# Minibinder mutations against a bacterial spermidine acetyltransferase

A helix-borne tryptophan, with a lysine and two glutamates nearby, was the most distinctive residue of this site on a bacterial spermidine acetyltransferase. The starting binder was a 94-residue minibinder with four helices.

Target sequence: MVTLIDINKDNWEICAELSVSDVQAQFIASNLYSIAEVQFLPSFKLKGISYNNELAGMVMYGIDPDDGNYWIYRFMIDVFFQGKGIGKQAMALVIDDIKANNHQHIPLLIVGYHQDNKLAHYFYQRSGFNFQRVADWGENIAQLQLV

Starting binder: SQEIIDIFLDVLSKLLKKNSRYLDDDDVDRLIKKFRKELEAIKNSGDKDALKRFFEQMFGKHKGRKAAMKELKDEFKKQLKKKGLYDEIFDDDD

Every structure and binding outcome described here was predicted by computation, and none was measured. Each candidate was built from and compared with the parent, the best design up to that point. Mutations are always in the binder, and target residues are identified as such.

## Leu16→Ala + Leu23→Pro + Leu31→Gln + Arg65→Leu

The calculation strongly disfavored this candidate and found no reliable complex. In the parent, Leu16 of helix 1 lay against target Gln39 and Phe40, loop residue Leu23 and helix 2 residue Leu31 covered target Trp12, and loop residue Arg65 met target Tyr73. Shrinking or adding polarity to several hydrophobic contacts at once probably cost too much. The starting design remained the parent.

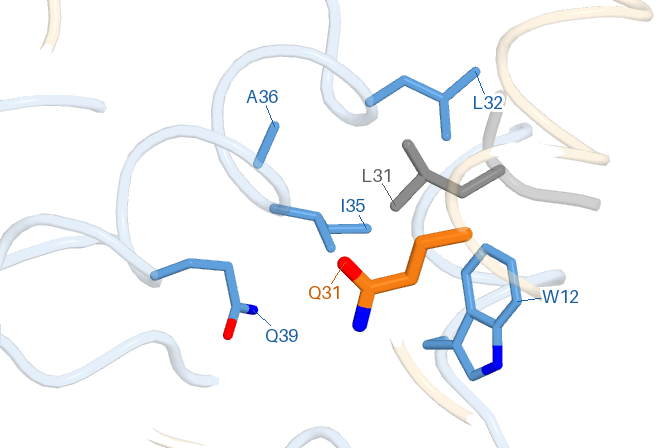
Leu31→Gln near target Trp12 and Leu32, with the old side chain gray, the new one orange and target residues blue. Only one of the repeated predictions is pictured each time, with dashes for its possible hydrogen bonds; a bond that most other predictions lack is treated as absent in the text.

## Leu31→Tyr + Phe35→Ile + His62→Tyr

These mutations gave a predicted loss and were dropped. Tyr31 reached further, to target Ile35 and Ala36, and hydrogen-bonded to the target's Leu32 backbone. However, Ile35 in the binder's helix 2 lost target Tyr33, and loop residue Tyr62 only grazed target Trp137. Hydrogen bonds from Ser20 and Tyr22 to target Gln39 also disappeared.

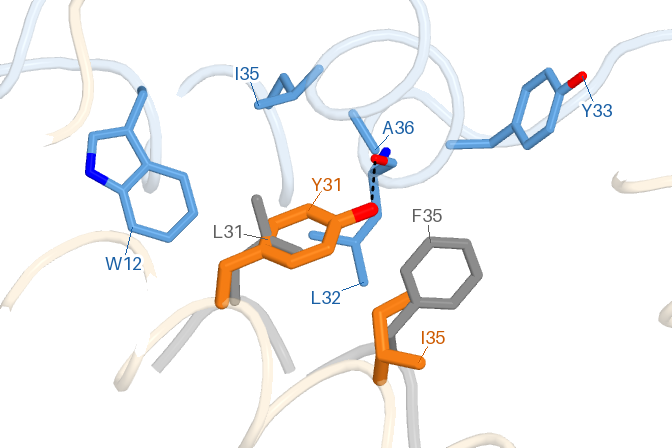
Leu31→Tyr + Phe35→Ile beside target Trp12, Leu32 and Tyr33.

## Leu12→Pro + Glu38→Pro + Arg65→Asn + Ala68→Phe

This set was expected to reduce affinity sharply and was not kept. Leu12 had rested on target Phe40 and Glu38 had hydrogen-bonded to target Ser30, but neither proline held a contact. Proline lacks a backbone NH and may have disrupted helices 1 and 2. Asn65 did bond to target Asp66, and Phe68 in helix 4 reached target Phe40.

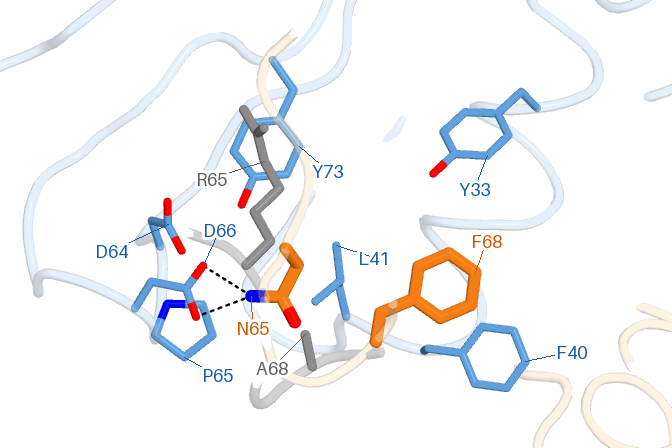
Arg65→Asn + Ala68→Phe near target Phe40, Leu41 and Asp66.

## Leu31→Phe + Phe54→Leu + Ala67→Leu

Binding was predicted to be impaired, so the parent stood. Phe31 added target Ile35 and Ala36, and Leu67 in helix 4 engaged target Asp66, while Leu54 in helix 3 nearly lost target Tyr33. As with Tyr31, a ring here came with the loss of the salt bridge from Asp27 to target Lys9, hinting that extra bulk displaced its neighbors.

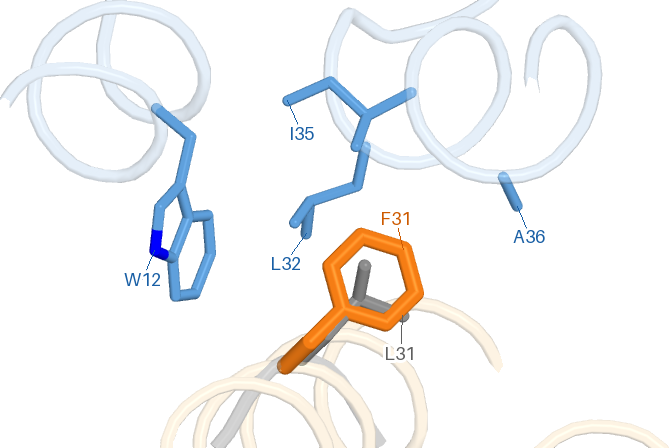
Leu31→Phe against target Trp12, Leu32, Ile35 and Ala36.

## Leu23→Phe + Asp27→Arg + Leu31→Lys

The result was a large predicted loss, with no dependable pose, and the candidate was discarded. All three original residues had touched target Trp12. Arg27 reversed the helix 2 charge that had paired with target Lys9, and Lys31 put a charge into a hydrophobic patch. Either could have been damaging.

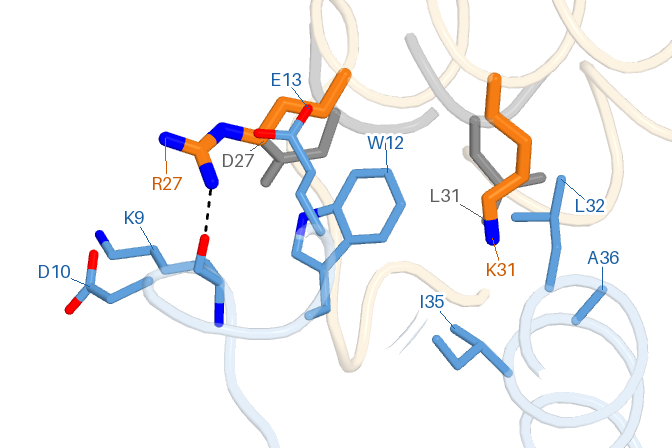
Leu31→Lys + Asp27→Arg near target Lys9, Trp12 and Leu32.

## Phe35→Trp + Glu38→Asn + Gly64→His + Ala68→Leu

The calculation disfavored this combination, leaving the parent in place. Trp35 added target Ala36, loop residue His64 met target Trp71 and Tyr73, and Leu68 found target Leu41, Pro65 and Tyr73. Asn38 gave up the bond to target Ser30, and Phe54 left target Tyr33. With so much new packing, the contacts did not readily explain the outcome.

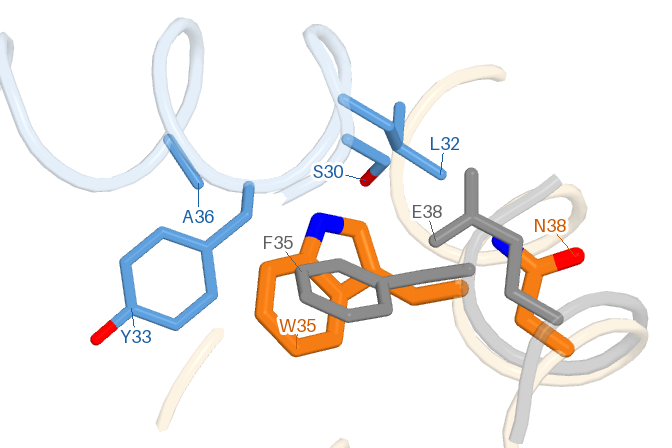
Phe35→Trp + Glu38→Asn beside target Ser30, Leu32 and Tyr33.

## Arg21→Ile + Met58→Lys + Lys63→Leu

Predicted binding was essentially unchanged, and the mutations were not adopted. In the first loop, Ile21 packed against target Gln39 and made a backbone hydrogen bond to it, where arginine had hardly touched. Lys58 in helix 3 stayed on target Tyr33 but approached the like charge of target Arg74, and loop residue Leu63 forfeited a salt bridge to target Glu139. These effects may have cancelled.

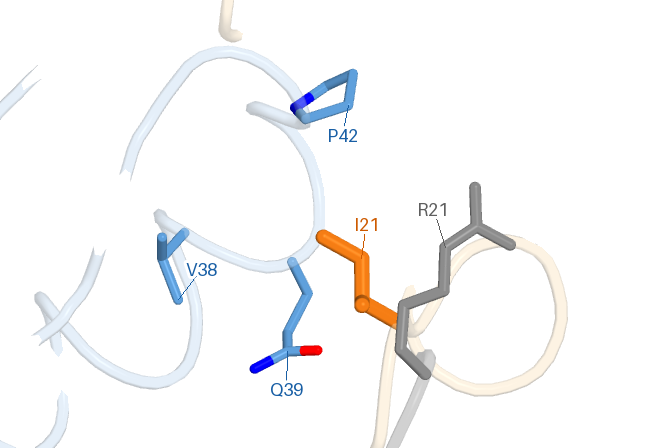
Arg21→Ile near target Val38, Gln39 and Pro42.

## Arg30→Asp + Glu38→Asp + Arg65→Lys

The calculation rated this candidate level with the parent, which was retained. Asp30 in helix 2 turned a salt bridge with target Glu13 into a like-charge pairing, and Asp38 lost target Ser30. Lys65 kept target Tyr73 and gained a backbone bond to target Asp66, though it sat near target Arg74. The two lost polar contacts appeared dispensable here.

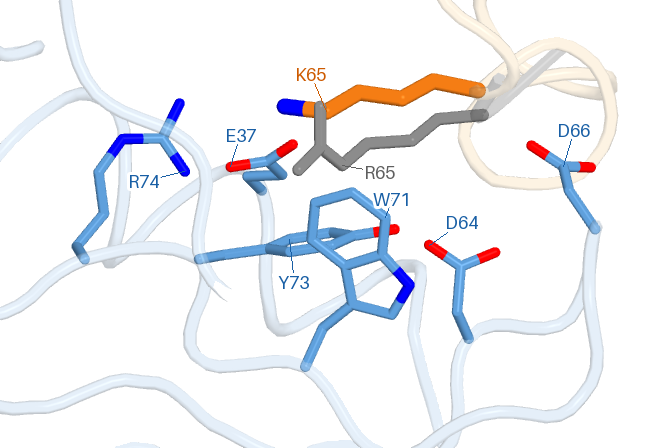
Arg65→Lys near target Asp66, Tyr73 and Arg74.

## Tyr22→Trp + Arg30→Lys + Lys66→Asn + Ala68→Gly

This candidate gave a predicted gain and became the parent. Tyr22, in the first loop, had contacted target Ile7, Asn8 and Gln39. The larger Trp22 also reached target Trp12, Ile35 and Leu46, and bonded to target Gln39 through its backbone. Lys30 preserved the bridge to target Glu13, loop residue Asn66 exchanged target Asp66 for Leu41, and Gly68 contributed little contact. The binder's Arg21 also settled onto target Gln39 and Pro42. Better filling of a hydrophobic pocket by the indole was a plausible cause, although it was not tested alone.

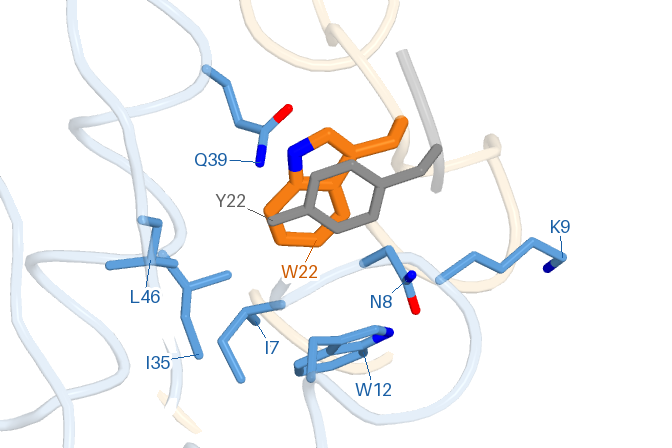
Tyr22→Trp among target Ile7, Trp12, Ile35, Gln39 and Leu46.

## Arg21→Ile + Leu23→Tyr + Asp27→Arg + Met58→Asp

These mutations were predicted to impair binding severely and were rejected. In the new parent, Arg21 hydrogen-bonded to the target backbone at Val38, Leu41 and Phe44, which an isoleucine side chain cannot do. Tyr23 lost target Trp12, Arg27 faced the like charge of target Lys9, and Trp22 slipped off target Ile7 and Leu46. Asp58 still touched target Tyr33. Ile21 had been tolerated earlier, possibly because arginine then had little to lose.

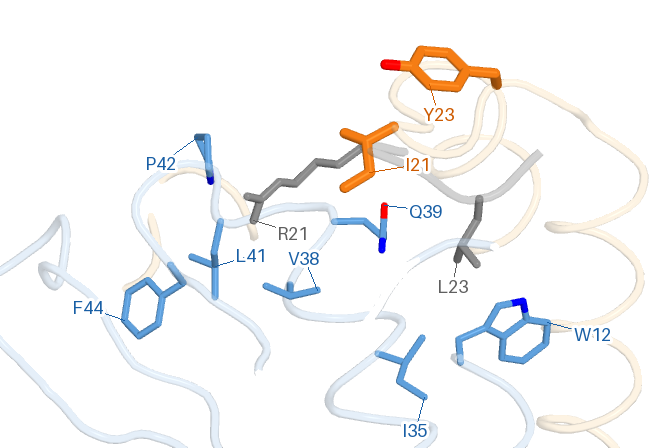
Arg21→Ile + Leu23→Tyr near target Trp12, Val38, Gln39 and Leu41.

## Asp24→Leu + Glu38→Trp + Met69→Gln

Affinity was expected to fall, and the parent was kept. Loop residue Leu24 could only pack on target Lys9, where aspartate had formed a salt bridge, and Asp27 lost its own bridge to that lysine. Trp38 moved from target Ser30 and Leu32 to Ile28. Gln69 in helix 4 traded packing on target Phe40 and Leu41 for hydrogen bonds to target Tyr33 and Glu37.

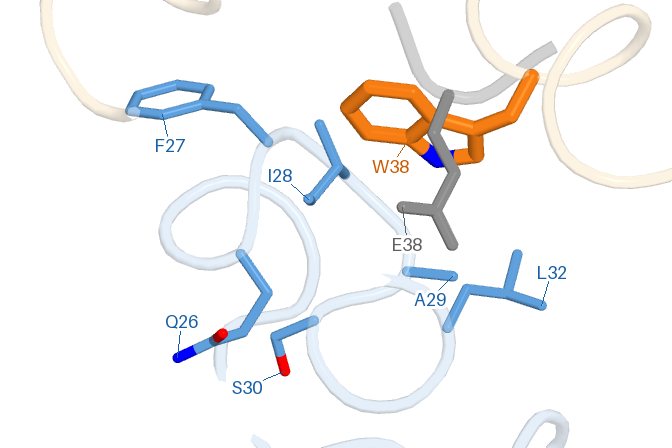
Glu38→Trp near target Ile28, Ser30 and Leu32.

## Leu12→Lys + Leu16→Ala + Asp27→Asn + Lys63→Tyr

A large predicted loss ruled out this candidate. Lys12 and Ala16 all but abandoned target Phe40, probably loosening helix 1, and the binder shifted. Neutral Asn27 still hydrogen-bonded to target Trp12, but salt bridges to target Lys9 vanished from both positions 24 and 27. Tyr63 left target Asp66 for Ala29 and Arg74.

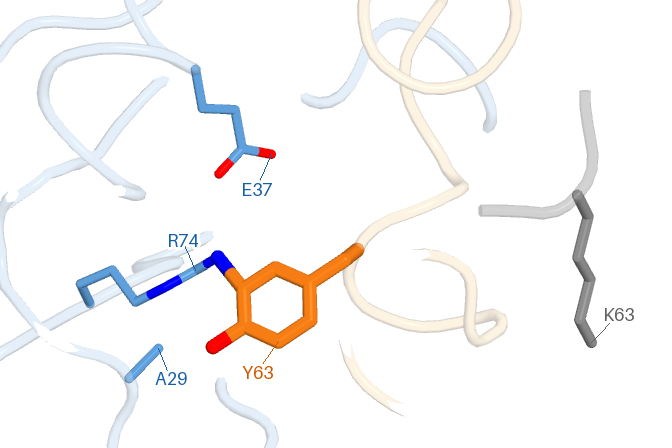
Lys63→Tyr near target Ala29 and Arg74, with the old binder overlaid on the new pose.

## Leu15→Phe + Leu31→Asp + Phe35→Met + Glu38→Asn

This combination was heavily disfavored by the calculation, gave no credible complex and was set aside. Leu15 in helix 1 had touched target Phe40, Phe35 target Tyr33, and Glu38 target Ser30. Suspicion fell mainly on Asp31, since burying a carboxylate against target Trp12, Ile35 and Ala36 would be costly, and candidates with glutamine or lysine there had fared similarly.

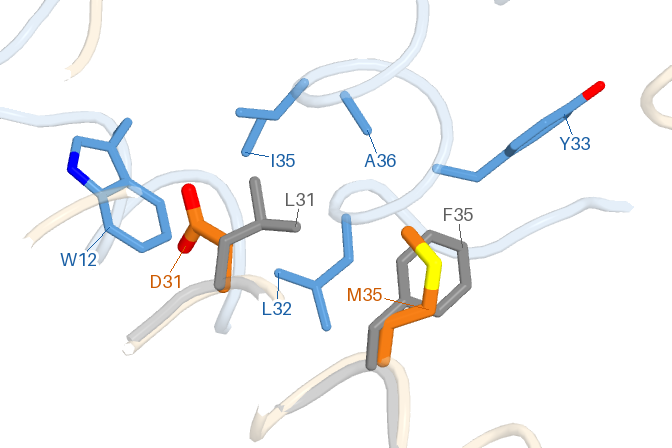
Leu31→Asp + Phe35→Met near target Trp12, Tyr33 and Ile35, with the variant overlaid on the parent's pose.

## Trp22→Thr + Leu23→Gln + Gln57→Phe + Lys63→His

Much weaker binding was predicted, so none of these mutations advanced. Thr22 made a hydrogen bond to target Gln39 but vacated the pocket, and Gln23 only brushed target Trp12. Phe57 in helix 3 picked up target Ala29, while His63 gave up target Asp66. Stripping hydrophobic bulk from the first loop was the likeliest cause.

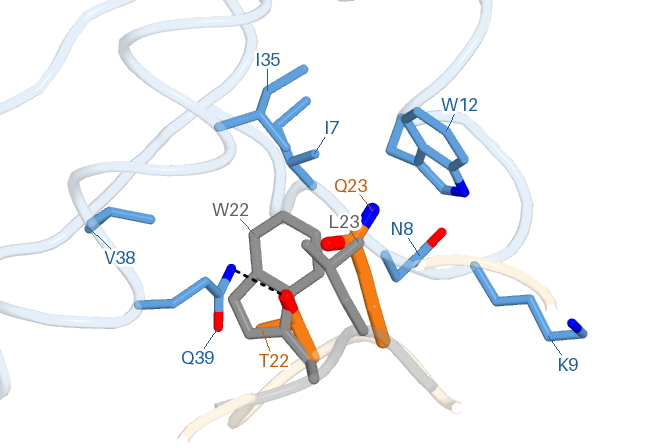
Trp22→Thr + Leu23→Gln near target Ile7, Trp12, Ile35 and Gln39.

## Trp22→His + Leu23→Tyr + Gly60→Trp + Met69→Val

The candidate showed a predicted loss and did not replace the parent. His22, smaller and more polar than tryptophan, lost the pocket contacts, and Arg21 let go of target Gln39 and Leu41. Val69 scarcely reached target Phe40. Tyr23 spreading onto target Asn8 and Lys9, and Trp60 meeting target Trp137, apparently did not compensate.

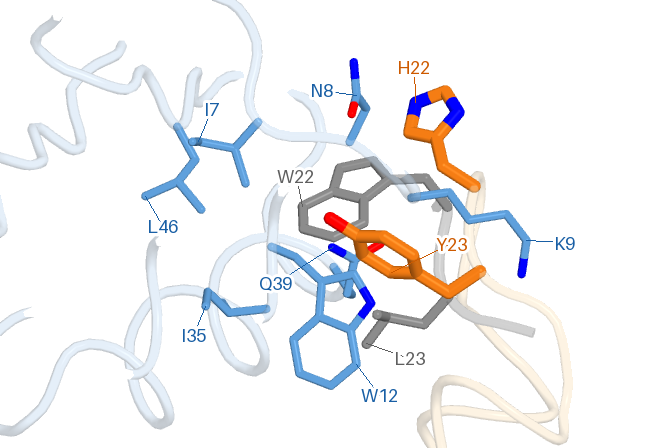
Trp22→His + Leu23→Tyr near target Asn8, Lys9, Trp12 and Gln39.

## Asn19→Ser + Arg21→Glu + Leu23→Thr

These changes were expected to reduce affinity and were left behind. None of the new residues kept a stable contact: Ser19 in helix 1 lost target Phe40, Thr23 lost target Trp12 and Gln39, and Glu21 could not donate arginine's hydrogen bonds to the target backbone. Trp22 again left target Ile7 and Leu46, suggesting that its neighbors helped seat it.

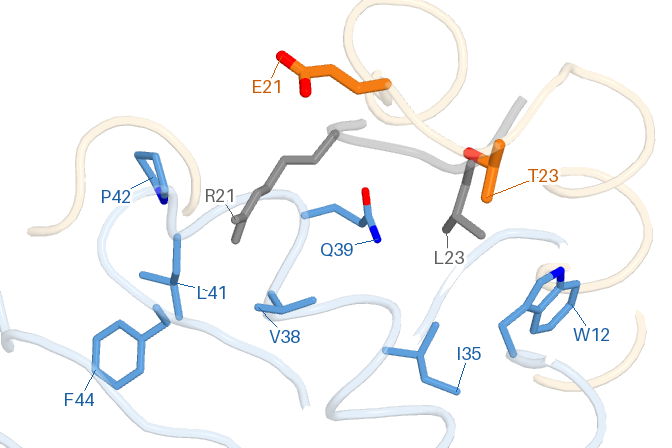
Arg21→Glu + Leu23→Thr near target Trp12, Gln39, Leu41 and Phe44.

## Leu31→Val + Met58→Phe + Lys63→Tyr

This set was predicted to improve binding and was carried forward. The pose shifted, with compact, nonpolar Val31 lying on target Trp12 and Leu32. Phe58 preserved methionine's packing and backbone bond to target Tyr33, and Tyr63 moved from target Asp66 onto Phe27, Ile28 and Ala29. Arg65 gained a salt bridge to target Asp64, while Leu12 left target Phe40 and Glu38 left target Ser30. No mutation could be credited alone, and Tyr63 had also appeared in a strongly disfavored candidate.

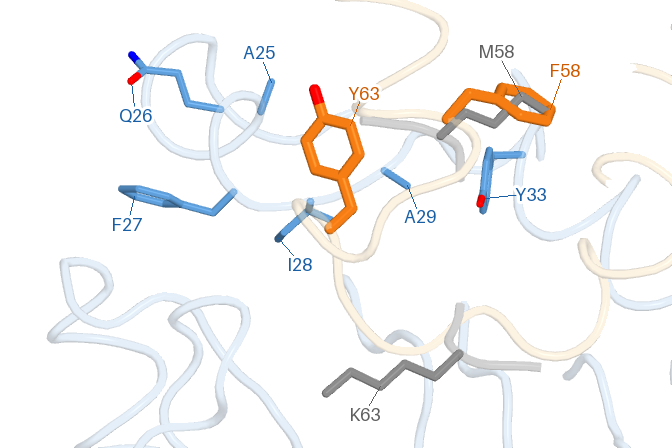
Lys63→Tyr + Met58→Phe near target Phe27, Ile28, Ala29 and Tyr33, with the old binder overlaid on the new pose.

## The resulting design

The best design combined Tyr22→Trp + Arg30→Lys + Lys66→Asn + Ala68→Gly with Leu31→Val + Met58→Phe + Lys63→Tyr. The calculation favored it over the start and modelled its interface with confidence.

Final binder: SQEIIDIFLDVLSKLLKKNSRWLDDDDVDKVIKKFRKELEAIKNSGDKDALKRFFEQFFGKHYGRNAGMKELKDEFKKQLKKKGLYDEIFDDDD

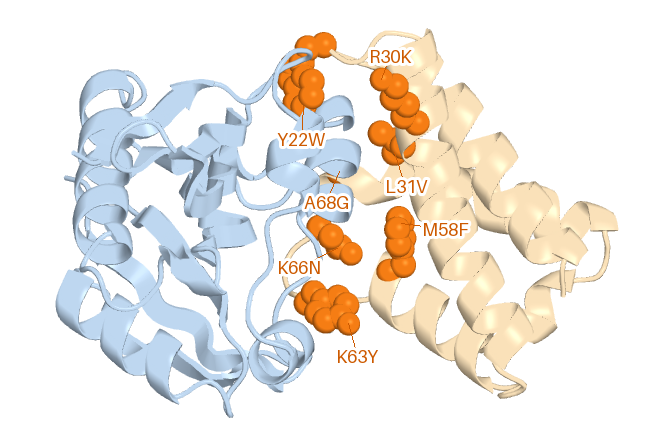
The whole final complex, with the target pale blue, the binder pale orange and side chains that differ from the start as orange spheres.

## What the target wants from a binder

All of these preferences were inferred from mutations made in groups. The predictions favored a first loop with tryptophan at 22 filling the pocket by target Ile7, Trp12, Ile35 and Leu46. It was flanked by Arg21, bonding to the target backbone, and Leu23, covering target Trp12 and Gln39. Position 31 suited a modest aliphatic side chain, leucine or valine. Leu15 and Leu16 covered target Phe40, while aspartates at 24 and 27 suited target Lys9 and Trp12. In the best design, aromatic rings at 58 and 63 met target Tyr33 and the target's Phe27 to Ala29 stretch.

The predictions argued against polar, charged or aromatic residues at 31, smaller residues at 22, replacing Leu23, a positive charge at 27, alanine at 16 and prolines within helices. Added contacts elsewhere did not rescue candidates that disturbed the region around target Trp12 and Gln39.